The target is the chaperone protein PapD from Providencia rettgeri.

Target sequence: MNIVFTGDKEQLPKDREKLYYLNSKVIPSLTEQEQKIDNALLISTTTKIKLIVRPSEIKGNSFESYKDLKCSYENNKLRIDNPTPFYMNLVSLTINGIEVSKAETIAPKTFIHINNNDKSKKLFFNFINDYGVQIKNIQCNFV

Starting minibinder: DRLLRRYRSERGGLRHEVSLYETDDPDYPLRLVYRVTDADDNELSRQELRIPPGYRVLFTYNGHILNFVQ

The predicted pose of the binder on its target:
Amino acid sequence: MNIVFTGDKEQLPKDREKLYYLNSKVIPSLTEQEQKIDNALLISTTTKIKLIVRPSEIKGNSFESYKDLKCSYENNKLRIDNPTPFYMNLVSLTINGIEVSKAETIAPKTFIHINNNDKSKKLFFNFINDYGVQIKNIQCNFV
Amino acid sequence: DRLLRRYRSERGGLRHEVSLYETDDPDYPLRLVYRVTDADDNELSRQELRIPPGYRVLFTYNGHILNFVQ
Repeated sequence: MNIVFTGDKEQLPKDREKLYYLNSKVIPSLTEQEQKIDNALLISTTTKIKLIVRPSEIKGNSFESYKDLKCSYENNKLRIDNPTPFYMNLVSLTINGIEVSKAETIAPKTFIHINNNDKSKKLFFNFINDYGVQIKNIQCNFV
Repeated sequence: DRLLRRYRSERGGLRHEVSLYETDDPDYPLRLVYRVTDADDNELSRQELRIPPGYRVLFTYNGHILNFVQ
């Protein structure tokens, strides 16, 4: 089945990025050898492509936007605020040297929470820039 | 439509193809097409996004940002 959708000017923000997911569902075809696997985890896989649509008139610098992230603890949870108009693509998030998340995507002008029993302010992550390059070992600014 | 950029990858015996086109439609000057085909070139999935003027497009594949496109 072919699906067509259209980005409408009235639906696309002019002041921040918009994220779309393009999905395919792949149902594995079993070979004769794979059919012999008893109780094998035959899991339908979905390939997702993240598509970011960015207004040409967007304010700010996407390569430096990670510097504006703000961290705090709220009700025994780590809170990470993204005040920028850009999506934050973060990987390898650690607190006190212990990985708490492999990857986070934080939408423009919103926040996420991460469960954490350690209220350490030694939160580090890598930032993925527009070219897919990781800027490593960035420490979050705590408020 | 004029092809600006195409990415192809093979995964799980399928071809995944993302193509970005420039169009002559002033309301949607960019069009992005994602196709999945099998080894016999049968189209299993197709998705399109039409993009109005004044926007740029980035996309990632399997968690990696692959391209930044004007």

All structures and effects on binding described here are computed predictions, and none was measured in a laboratory.

What does R56Q+I65T do to the starting design? Predicted affinity stays about level, so the start remains the incumbent. Binder Arg56 makes a backbone hydrogen bond with target Arg54, with their positive charges close together. Glutamine keeps the bond, removes the charge and rests against Arg54. Binder position 65 exchanges a contact with target Ile128 for one with Asp130. The effects may cancel, or both may be small.

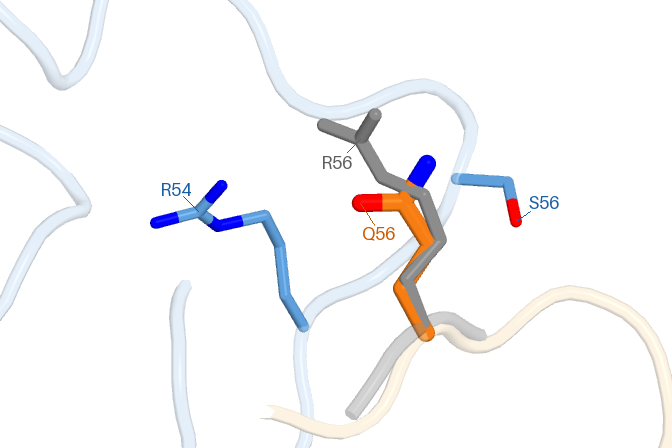
R56Q beside target Arg54 and Ser56, with the old side chain gray, the new one orange and target residues blue. Each close-up shows one of several predicted models, with close polar atoms joined by dashes; some don't hold up in repeat predictions, and the text doesn't count them.

How does E48D+P52L fare? It comes out far behind in the prediction. In the incumbent, binder Glu48 pairs its backbone with target Ile3 and touches Val4, while binder Pro52 lies against target Gly7 and Leu12. The variant cannot be placed reliably on the target. Proline's rigid ring may hold its loop in a useful shape, but this pair alone cannot tell us which mutation is responsible.

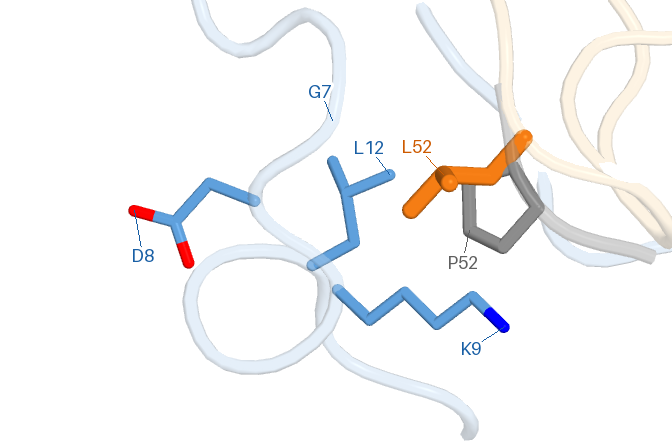
P52L with target Gly7, Asp8, Lys9 and Leu12.

What happens when Y34T+Y61I replaces two tyrosines? The variant is predicted to bind worse. Binder Tyr34 reaches target Leu22, Ser24 and Ile49 and hydrogen-bonds to Ser24, whereas threonine keeps only Leu22. Binder Tyr61 also leans on target Ile49, which the new isoleucine merely grazes. Both shorter side chains probably leave this largely hydrophobic patch less well covered.

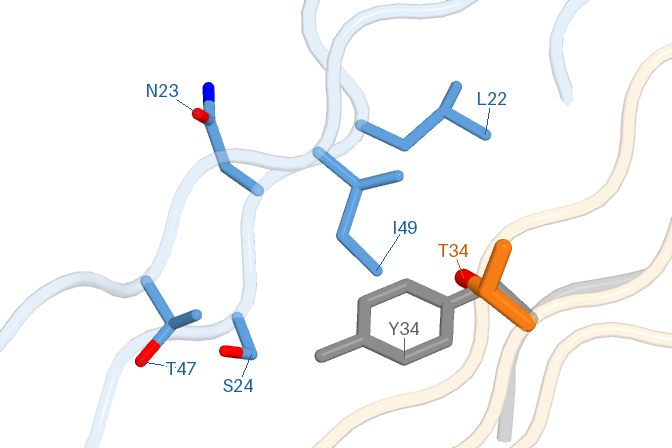
Y34T near target Leu22, Ser24 and Ile49.

And if L32E+F59R introduces two charges? Predicted affinity falls. Binder Leu32 sits against target Leu51, but glutamate finds no lasting partner. Binder Arg59 retains phenylalanine's contacts with target Ile49 and Leu51, so a charge now lies on a nonpolar surface, where shedding water is likely costly. Elsewhere, a backbone bond to target Met1 appears, while contacts with Thr6, Leu22 and Thr47 are lost.

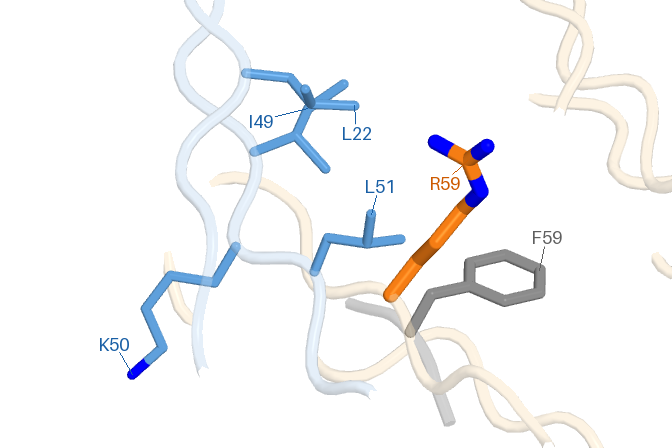
F59R near target Ile49, Lys50 and Leu51.

Where does R46E+Y55P lead? It is expected to reduce affinity sharply, and no dependable bound arrangement emerges. In the incumbent, binder Arg46 touches target Asn2. Binder Tyr55 does much more, nestling among target Leu12, Val53, Arg54 and Pro55 and hydrogen-bonding to the backbone of Leu12 and Pro13. Proline lacks that reach and suits strands poorly, making it the likelier culprit.

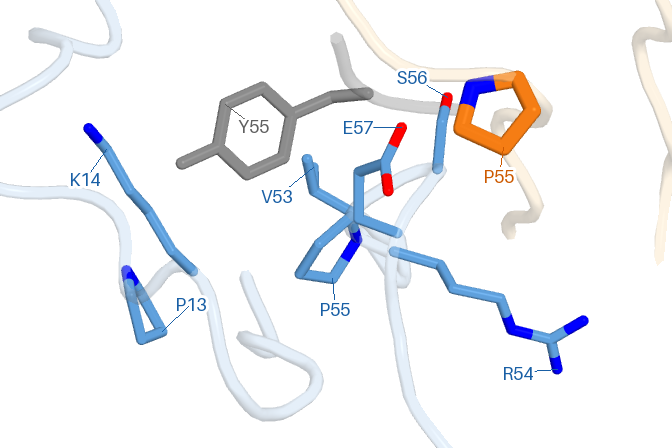
Y55P, with the variant laid onto the earlier design's pose, near target Pro13, Val53, Arg54 and Pro55.

What should we expect from R46K+L58E? This variant comes out behind in the prediction. Binder Lys46 keeps the contact with target Asn2 and adds backbone bonds to Met1 and Ile3. Binder Glu58 keeps its backbone bond to target Ile52 and gains a salt bridge with Arg54, but it also sits near target Asp130, which leucine used to touch. Repulsion there may outweigh the gains, since a new charge feels all its neighbours.

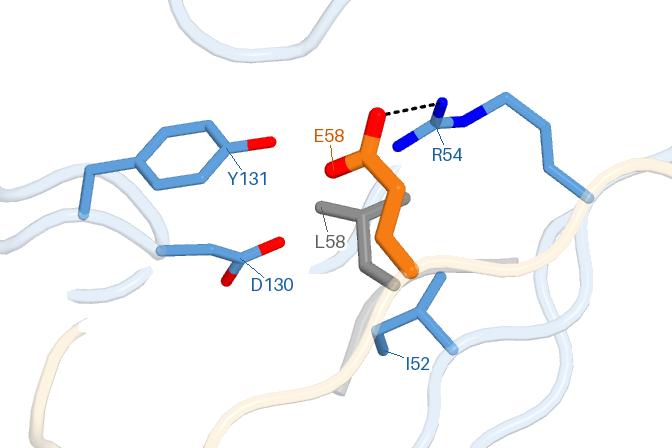
L58E among target Ile52, Arg54, Asp130 and Tyr131.

How about Q47V+L58Y, which adds no charge? The pair is expected to hurt binding. Binder Tyr58 retains leucine's contacts, adds packing against target Ile52 and Arg54, and hydrogen-bonds to the latter. However, binder Gln47 had touched target Leu22 and Asn23 and bonded to the Asn23 backbone, and valine only skims them. Binder Tyr34 also loses its bond to target Ser24. These losses plausibly exceed whatever the new ring offers.

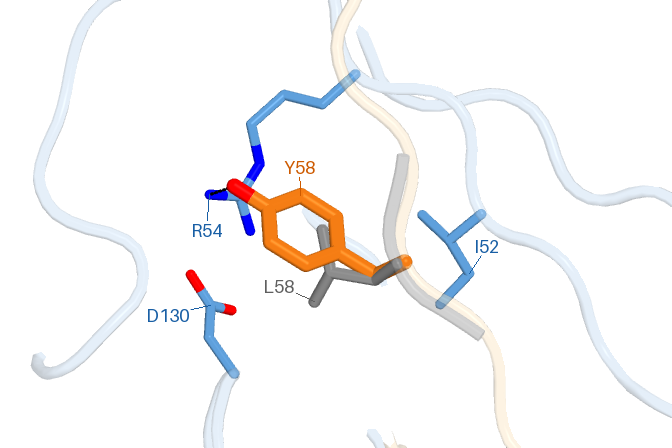
L58Y with target Ile52, Arg54 and Asp130.

Does shortening two side chains with L44V+E48D matter? Predicted affinity is essentially unchanged, and the incumbent stays. Binder Val44 brushes target Val26, where leucine had no steady contact. Binder Asp48 gives up the backbone bond to target Ile3 and the packing on Val4, and binder Leu49 moves from target Leu51 to Leu22. Because E48D is tolerated here, P52L becomes the stronger suspect in the earlier pairing.

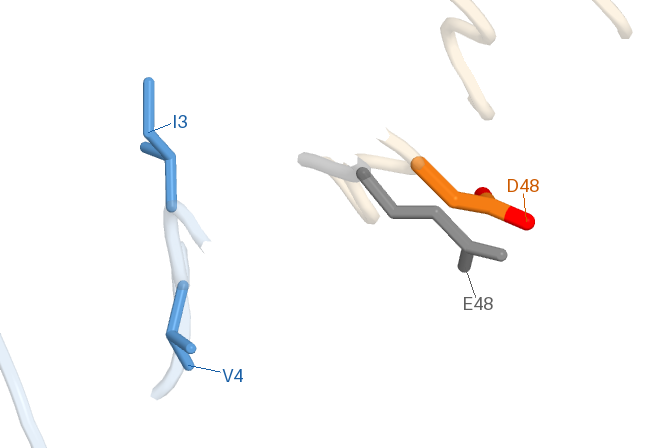
E48D beside target Ile3 and Val4.

What comes of mutating adjacent positions with Y55P+R56I? The variant is predicted to bind far worse. Its placement is too uncertain to say what replaces binder Tyr55's network or binder Arg56's backbone bond to target Arg54. Y55P has now accompanied two steep drops with different partners, which suggests that losing the tyrosine, inserting proline, or both disrupts this strand's fit.

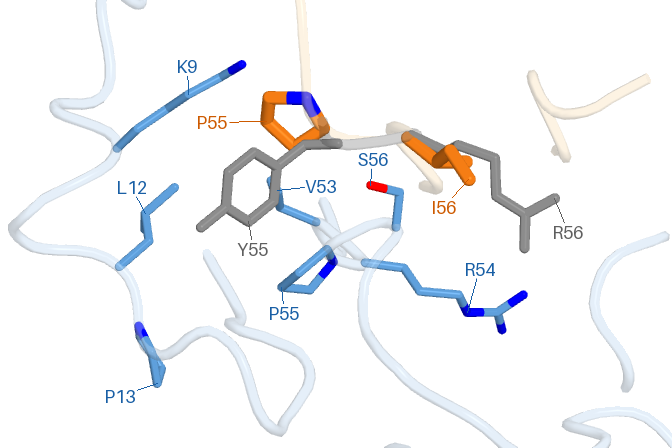
Y55P+R56I near target Leu12, Pro13, Val53 and Arg54.

Which way does R50K+L58T go? Predicted affinity falls. Binder Lys50 forms backbone bonds with target Phe5 and Gly7, which arginine only brushed. Binder Thr58 keeps the bond to target Ile52 but loses leucine's contact with Asp130, although binder Asn67 now touches that residue. Glutamate, tyrosine and threonine at 58 have all appeared in losing variants, hinting that leucine fits well, though none was tested alone.

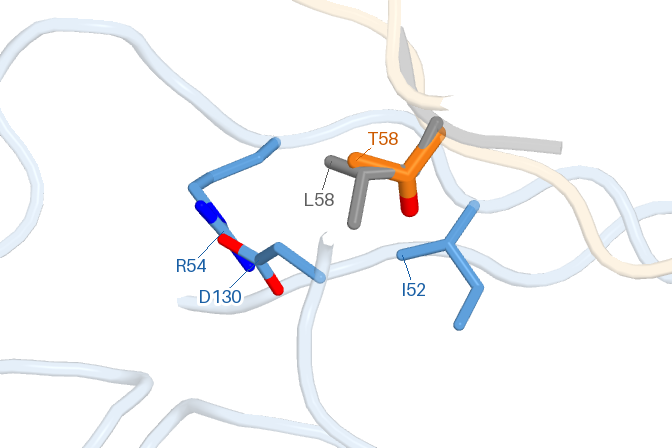
L58T with target Ile52, Arg54 and Asp130.

What do the loop mutations T60G+H64N bring? Predicted affinity rises, and this variant becomes the incumbent. Binder Gly60 keeps the backbone pairing with target Lys50 while losing threonine's side-chain bond to it. Binder Asn64 grazes target Ile128, where histidine had no stable contact.

The clearer gains are elsewhere: binder Asn62 pairs with the backbone of target Lys48, and binder Val18 meets target Ile49. Glycine and asparagine both accommodate tight turns, so the loop may settle more easily. The gain comes despite lost contacts with target Thr6 and Leu22 and the loss of binder Tyr34's bond to target Ser24.

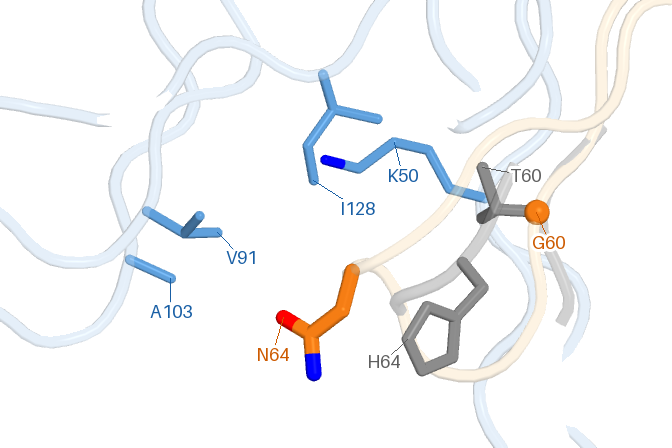
T60G+H64N with target Lys50, Val91, Ala103 and Ile128.

What if L66D+F68K swaps two hydrophobic residues for charged ones? The change is expected to enhance affinity, and both mutations are carried forward. Binder Leu66 had rested on target Lys50, and binder Phe68 on target Asp130 and Tyr131. Now binder Asp66 lightly touches target Thr46, and binder Lys68 pairs with that residue's backbone.

The binder's terminal strand thus appears to relocate, perhaps because removing its greasy side chains favors strand pairing over the old packing. Binder Tyr34 regains its bond to target Ser24, while binder Tyr61 and Asn62 give up contacts along target Thr47 to Ile49.

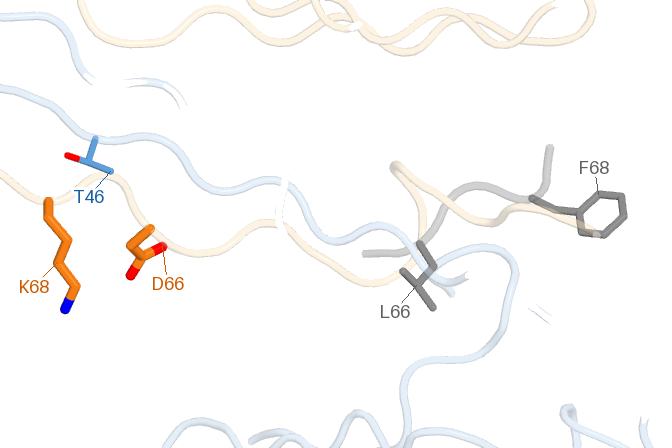
L66D+F68K beside target Thr46, with the old binder laid onto the new pose.

How does Y34F+T37A compare with this incumbent? It is predicted to bind worse. Binder Phe34 still lies against target Leu22, Ser24 and Ile49, and trades Asn23 for Thr47, but it has no hydroxyl to bond with Ser24. Binder position 37 makes no steady target contact in either form. The hydroxyl is a reasonable suspect, although an earlier variant advanced while losing that bond, and alanine could weaken the binder's own strand.

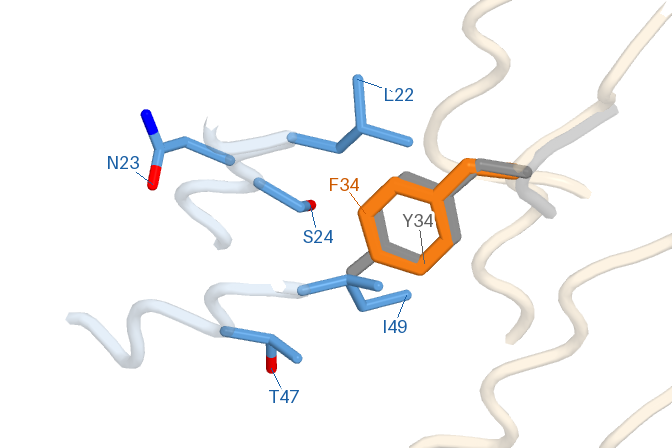
Y34F among target Leu22, Asn23, Ser24, Thr47 and Ile49.

What is the effect of V18N+R46K? Predicted affinity falls steeply. Binder Val18 packs against target Ile49, which asparagine hardly reaches, and binder Tyr34 loses its packing on target Ser24. Binder Lys46 bonds to the backbones of target Met1 and Ile3 and touches Asn2, where arginine only grazed Met1. A polar residue in a hydrophobic spot seems the likelier cause, though both variants containing R46K have lost ground.

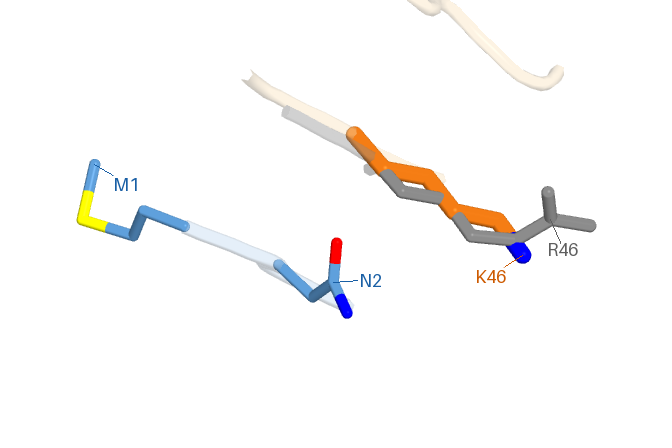
R46K beside target Met1 and Asn2.

Where does trimming with V36A+L44V leave the design? It comes out ahead in the prediction and takes over as incumbent. Binder position 36 barely meets target Ser24 before or after, and position 44 loses its faint touch on target Val26. Nearby, binder Ser45 now bonds to the backbone of target Asn23 and replaces binder Tyr34 in packing on target Ser24, while binder His16 reaches target Ile49. Smaller side chains may let their neighbours approach, but the mutated residues' own contacts do not explain the gain.

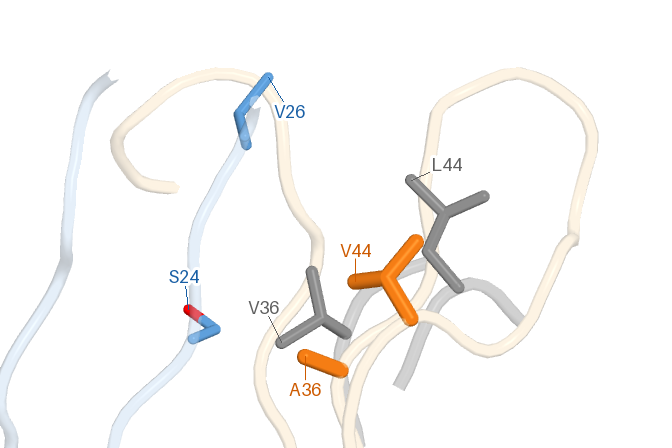
V36A+L44V with target Ser24 and Val26.

And what does Y61H+D66R do? Predicted binding is about the same, so the incumbent stands. Binder Tyr61 had been lying on target Asp130 and Tyr131 and pairing with the Gly132 backbone, and histidine holds none of these. Binder position 66 moves its light contacts from target Thr46, Thr47 and Lys48 to Tyr131 and Gly132. The binder shifts, also losing contacts with target Asn2, Ile3 and Gly7. The contacts leave it unclear why this costs so little.

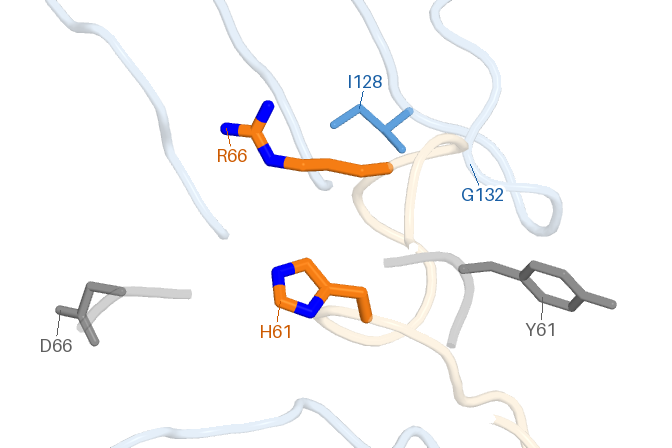
Y61H+D66R near target Ile128 and Gly132, with the old binder laid onto the new pose.

The best design overall carries V36A+L44V+T60G+H64N+L66D+F68K. It is predicted to bind far better than the start, and its interface is modelled with confidence.

Final sequence: DRLLRRYRSERGGLRHEVSLYETDDPDYPLRLVYRATDADDNEVSRQELRIPPGYRVLFGYNGNIDNKVQ

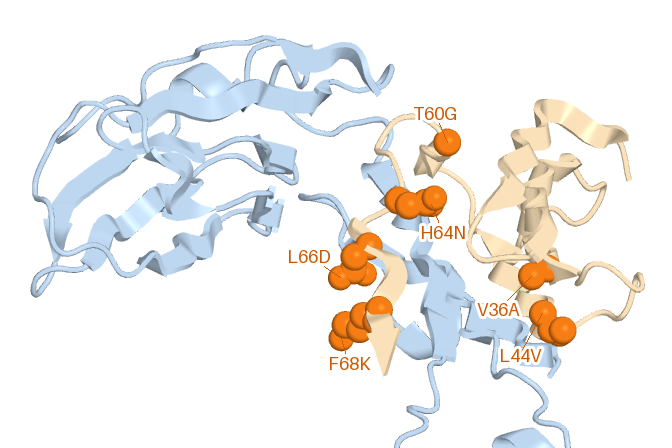
The whole final complex, with the target pale blue, the binder pale orange and side chains that differ from the start shown as orange spheres.

What, then, does PapD want from a binder? The predictions favor strands that pair with its backbone. Binder Arg46, Glu48 and Arg50 run along target Met1 to Gly7; binder Gly54, Arg56 and Leu58 along target Ser56 to Ile52; and binder Lys68 and Gln70 along target Thr46 and Ser44.

Among side chains, they favor hydrophobic residues at binder positions 18, 32 and 59, facing the target's Leu22, Ile49 and Leu51 patch. The binder's Tyr34 and Tyr55 supply both a ring and a hydrogen bond, and its Gln47, Pro52 and Leu58 appear worth keeping. The gains come in pairs: glycine and asparagine at 60 and 64, charged residues at 66 and 68, and smaller residues at 36 and 44.

The predictions argue against proline at binder position 55, polar or charged groups on the hydrophobic patch, and an acid beside target Asp130. They also caution against judging a variant by its new hydrogen bonds, since several gain them and still come out behind.